The target was a beta/gamma crystallin from Bacteroidota, possibly a single domain of the protein.

Target sequence: MKLTIPLLTLLLLITTNSFSQTIADLKLKPKEIPKGGYMVSDGNICITPQACNFYNDIETYSNIVGTVKSKAIQSFKSKADRGSIMYFEFDHVFKGDRFLQGLLWGKAGEPTAEHPEEYLAKGKFLIIWSLQADSPLKEKSETKVETLLQ

Starting minibinder sequence: MEELIKLLEEVEKEDNEDDQVIIFPNFLLELLKIVKEKHPELFEEKKEKALEDFEEVFDAKSGVKEKILKIMREIIEEMKKLD

All structures and binding outcomes reported here were predicted by computation, and none was measured experimentally.

## Candidate 1: D18Q+F54L

D18Q+F54L left predicted affinity about unchanged, and the starting design was retained. Binder Asp18 had hydrogen-bonded to the backbone of target Lys107 and Ala108, whereas Gln18 bonded to Thr112 and the Trp105 backbone. Binder Phe54 had contacted target Arg98, Phe99 and Gly102, but Leu54 reached only Phe99. The salt bridge from binder Asp59 to target Arg98 also disappeared. Gains and losses may have offset each other.

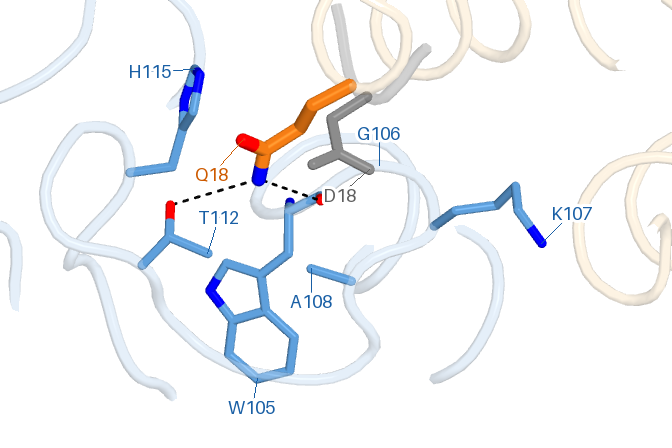
D18Q is shown near target Trp105, Lys107, Ala108 and Thr112, with the old side chain gray, the new one orange and target residues blue. Dashes in these pictures mark polar contacts in a single prediction; the text counts only contacts that most of the models share.

## Candidate 2: D18H+L51N

The calculation disfavored D18H+L51N relative to the starting design. The pair removed the binder aspartate that bonded to the target's Lys107–Ala108 backbone and the leucine that lay against target Ile64. The variant could not be positioned reliably, so its contacts were unknown and neither mutation could be singled out.

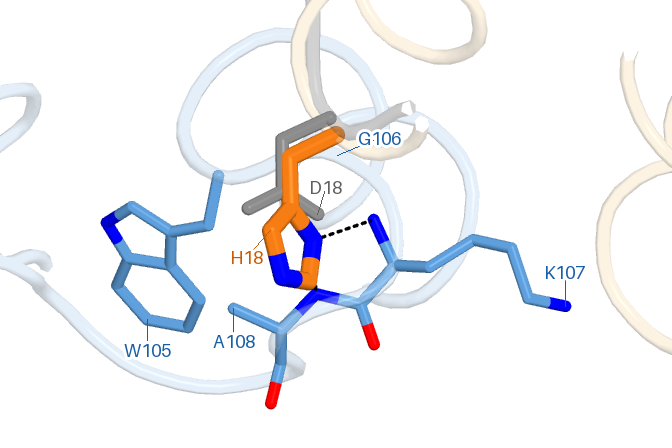
D18H is shown with target Trp105, Gly106, Lys107 and Ala108.

## Candidate 3: F58L

Predicted affinity increased greatly with F58L, which became the best design so far. In helix 3 of the binder, Leu58 kept the phenylalanine's contact with target Arg98 and its backbone hydrogen bond to Lys107, but no longer touched Gly102. Other contacts were also lost, including the bond from binder Asn26 to target Tyr61. The contacts therefore did not explain the gain, although a smaller side chain may have fitted more easily against the target helix.

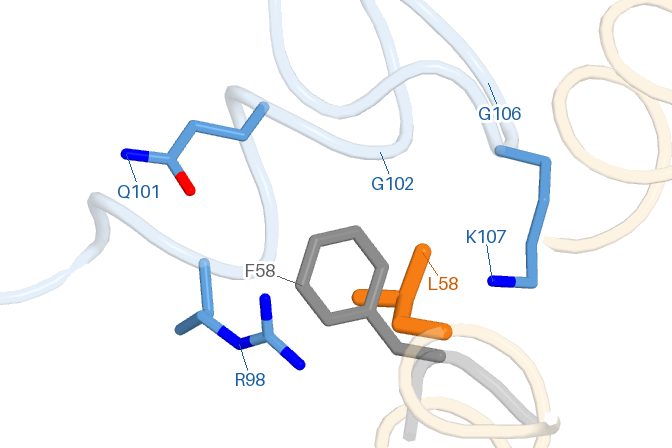
F58L is shown with target Arg98, Gly102 and Lys107.

## Candidate 4: L29A+R73K

L29A+R73K outperformed the F58L design in silico, and both mutations were carried forward. In binder helix 2, Ala29 stayed against target Thr60 and Tyr61 while giving up the leucine's contact with Ile64. Binder Asn26 regained its hydrogen bond to target Tyr61, possibly because there was more room. Binder position 73 made no lasting target contact as arginine or lysine, but the two contributions were not separated.

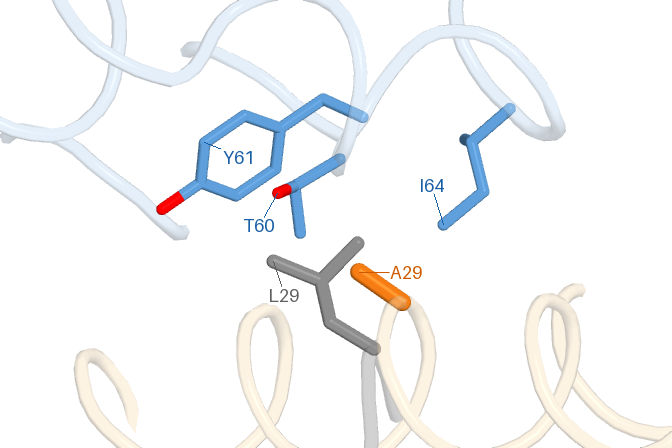
L29A is shown with target Thr60, Tyr61 and Ile64.

## Candidate 5: I22T

I22T was predicted to be harmful and was not kept. Binder Ile22, in helix 2, had nestled among target Gln50, Trp105, Gly106 and His115, while Thr22 touched only Leu103. The shorter, more polar side chain probably filled this site poorly.

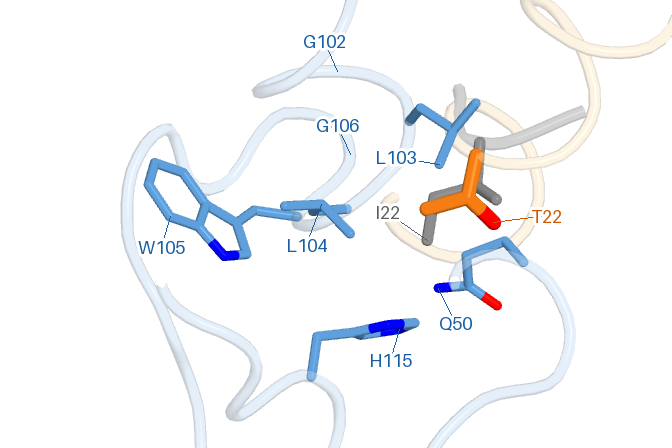
I22T is shown with target Gln50, Leu103, Trp105, Gly106 and His115.

## Candidate 6: D19L

With D19L, predicted affinity fell far below that of the best design so far. Binder Asp19 had hydrogen-bonded to target His115, which a leucine side chain cannot do, and Leu19 found no stable partner. Binder Ile22 also lost touch with target Trp105 and His115, suggesting that the bond helped hold this part of helix 2 in place.

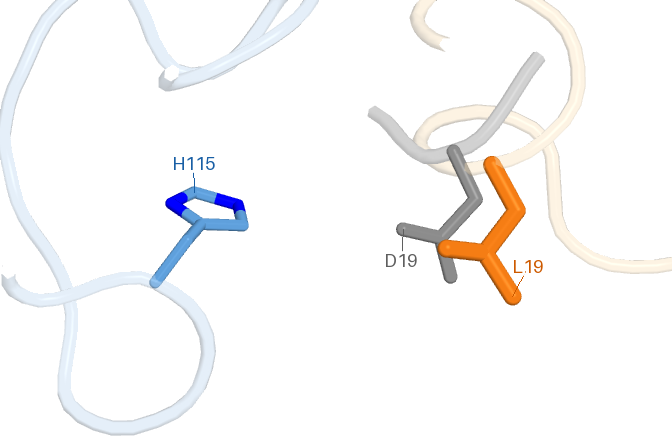
D19L is shown with target His115.

## Candidate 7: F43Q

F43Q underperformed in silico and was dropped. Phe43, in binder helix 3, had rested against target Asn63, whereas Gln43 made no persistent contact. Binder Lys36 and Lys47 also lost their hydrogen bonds to that asparagine, so the ring may have supported the surrounding polar contacts.

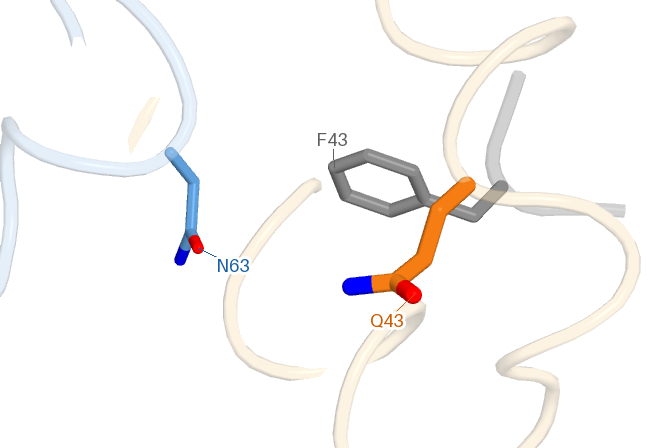
F43Q is shown with target Asn63.

## Candidate 8: L51D

The calculation strongly disfavored L51D. Binder Leu51 had only grazed target Ile64, and the variant's placement was too uncertain to assign contacts. Both this candidate and the one containing L51N lost a reliable binding mode, hinting that a nonpolar residue here supports the binder's fold or its fit beside Ile64.

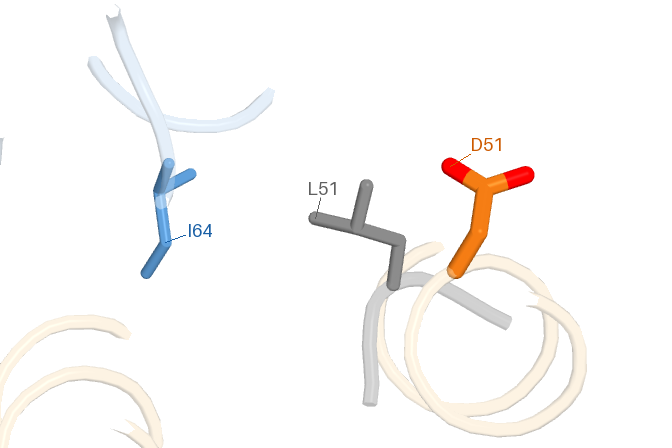
L51D is shown near target Ile64, with the variant overlaid on the earlier design's pose.

## Candidate 9: L32F+F54M

Predicted affinity decreased with L32F+F54M, and neither mutation was adopted. Binder Phe32 touched target Asn63 and Ile64 just as leucine had. Binder Met54 kept the contact with target Phe99 but lost the one with Gly102. Either that loss or the added bulk at position 32 could have been responsible.

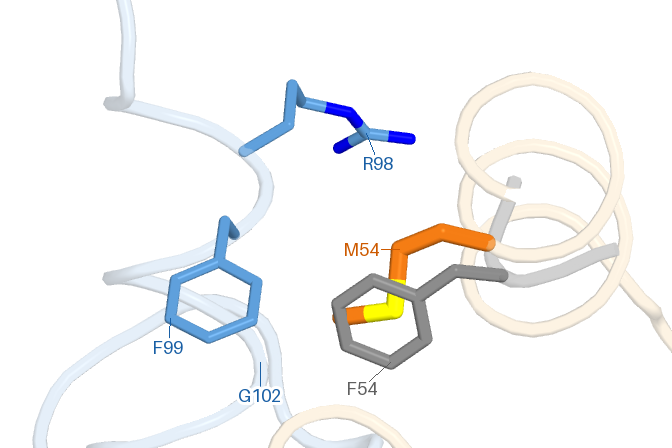
F54M is shown with target Arg98, Phe99 and Gly102.

## Candidate 10: D18Y

D18Y was disfavored by the calculation. Binder Tyr18 formed hydrogen bonds to target Gln50, His115 and the Leu104 backbone, abandoning the aspartate's bonds to Lys107 and Ala108. Meanwhile, binder Asp19 lost target His115, and binder Ile22 lost target Gln50 and Trp105. The large ring appeared to win its contacts at its neighbors' expense.

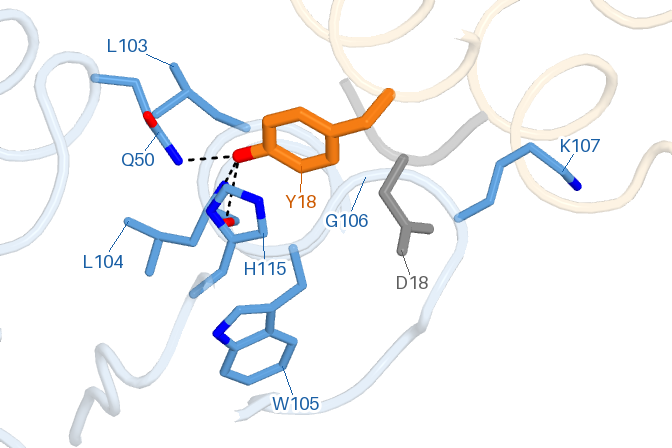
D18Y is shown with target Gln50, Leu104, Trp105, Lys107 and His115.

## Candidate 11: E17Y+F54Y

E17Y+F54Y underperformed the best design so far in silico. Binder Tyr17 lay against target Lys107 as glutamate had, and binder Tyr54 added hydrogen bonds to the backbone of target Arg98, Phe99 and Gly102. The contacts offered no clear explanation. Removing a negative charge near the lysine or burying a hydroxyl may have been costly.

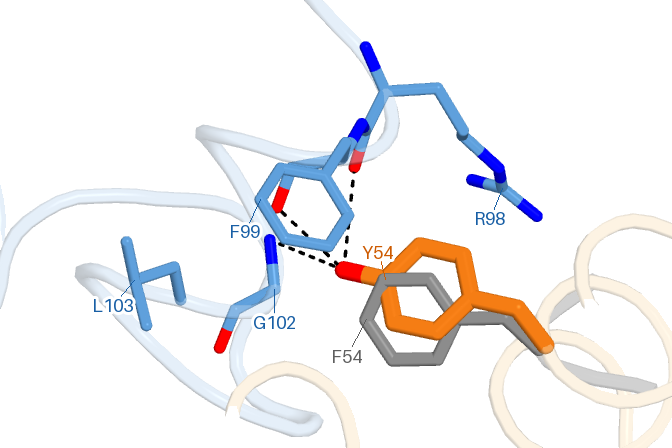
F54Y is shown with target Arg98, Phe99 and Gly102.

## Candidate 12: A29Q+K36D

A29Q+K36D was predicted to be very harmful. Binder Gln29 remained against target Thr60 and Tyr61 and added a hydrogen bond to the latter. Binder Asp36, shorter than lysine and opposite in charge, lost the bond to target Asn63, and binder Leu32 also left that residue. Crowding at position 29 and the charge reversal were both plausible causes.

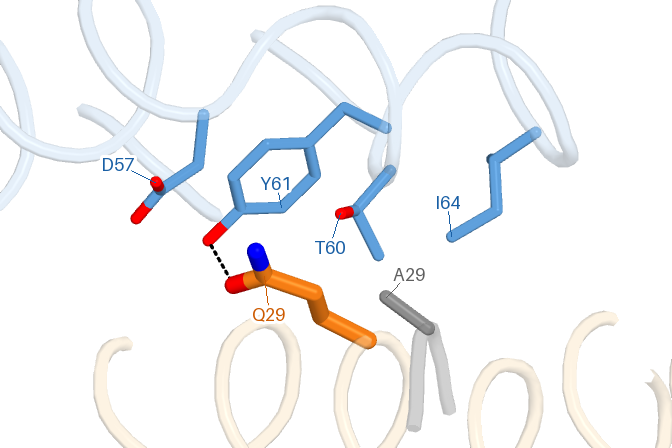
A29Q is shown with target Thr60, Tyr61 and Ile64.

## Candidate 13: V64D

Predicted affinity dropped sharply with V64D. Val64, in binder helix 4, had leaned against target Lys107, but Asp64 formed no lasting contact despite its complementary charge. This position probably needed a nonpolar surface, which can cover the hydrocarbon portion of a lysine.

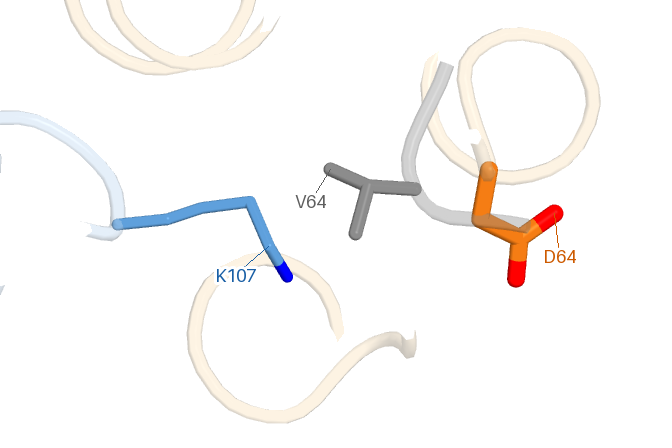
V64D is shown with target Lys107.

## Candidate 14: P25K

P25K underperformed by a wide margin in silico. Pro25, in binder helix 2, had faced target Phe99 and Leu103. Lys25 touched both and also Gly102, which binder Phe54 no longer reached. A long, charged side chain was probably ill suited to this hydrophobic patch.

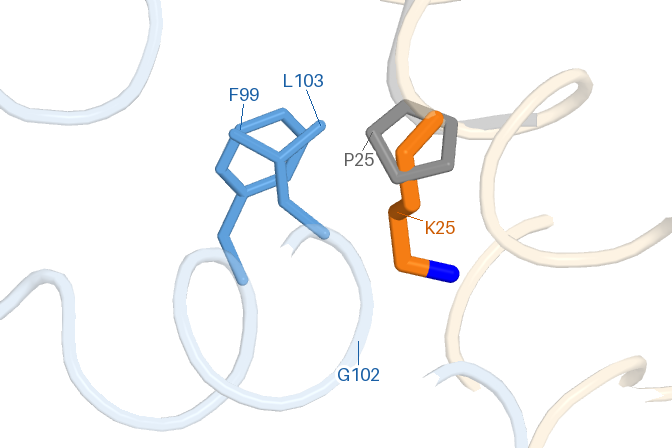
P25K is shown with target Phe99, Gly102 and Leu103.

## Candidate 15: P25A

The calculation favored P25A, which became the best design so far. Binder Ala25 preserved the contacts with target Phe99 and Leu103. Alanine suits a helix better than proline and, unlike lysine, is small and nonpolar, which may explain the gain. It came despite losses elsewhere, including the bond from binder Lys36 to target Asn63.

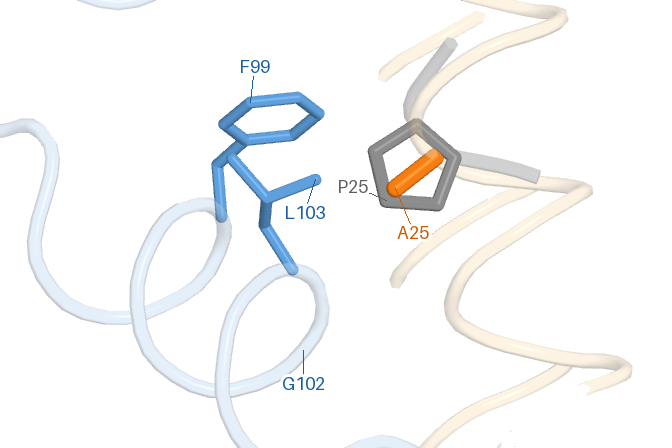
P25A is shown with target Phe99, Gly102 and Leu103.

## Candidate 16: L28Y

L28Y lowered predicted affinity relative to the P25A design and was not kept. Leucine and tyrosine at this binder position both had only marginal contact with target Ile64. Binder Leu32 and Lys36 regained their contacts with target Asn63, so the interface did not account for the decrease.

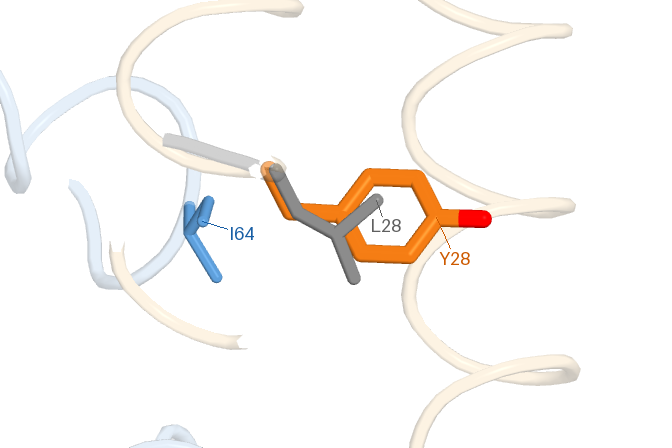
L28Y is shown with target Ile64.

## Final design

The best design overall was candidate 15, carrying P25A+L29A+F58L+R73K. It far outperformed the starting design in silico, and its interface was predicted with confidence.

Final sequence: MEELIKLLEEVEKEDNEDDQVIIFANFLAELLKIVKEKHPELFEEKKEKALEDFEEVLDAKSGVKEKILKIMKEIIEEMKKLD

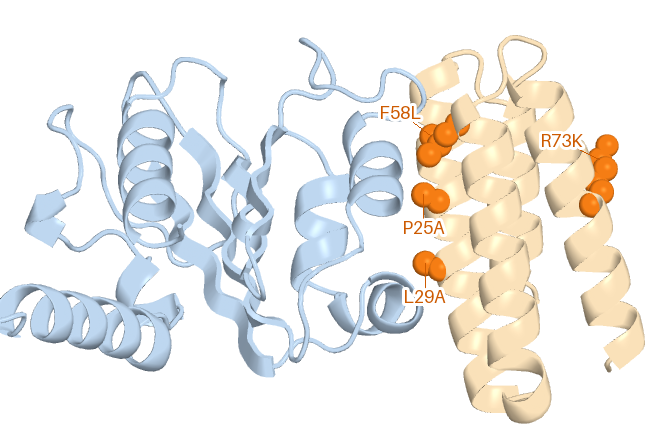
The final complex is shown with the target pale blue, the binder pale orange and the mutated side chains as orange spheres.

## What the predictions favored

Along the target loops, the predictions favored short acidic residues at binder positions 18 and 19, bonding to the target's Lys107–Ala108 backbone and His115. They also favored branched nonpolar residues, with binder Ile22 beside target Gln50, Gly106 and His115, and binder Val64 against target Lys107.

Against the target helices, compact nonpolar side chains did well: binder Ala25 at target Phe99 and Leu103, and binder Leu58 at target Arg98. Binder Ala29, facing target Tyr61, was favored only as part of a pair. Binder Phe43 at target Asn63 and binder Leu51 near target Ile64 were worth keeping. Binder Phe54 remained against target Phe99 and Gly102, though it was never varied alone. Binder Glu55 and Asp59 formed salt bridges with target Arg98 but were not tested.

The predictions argued against charge at binder positions 25, 51 and 64, the polar replacements tried at 22 and 43, tyrosine at 18 or 28, and leucine at 19. Additional contacts alone were a poor guide to predicted affinity.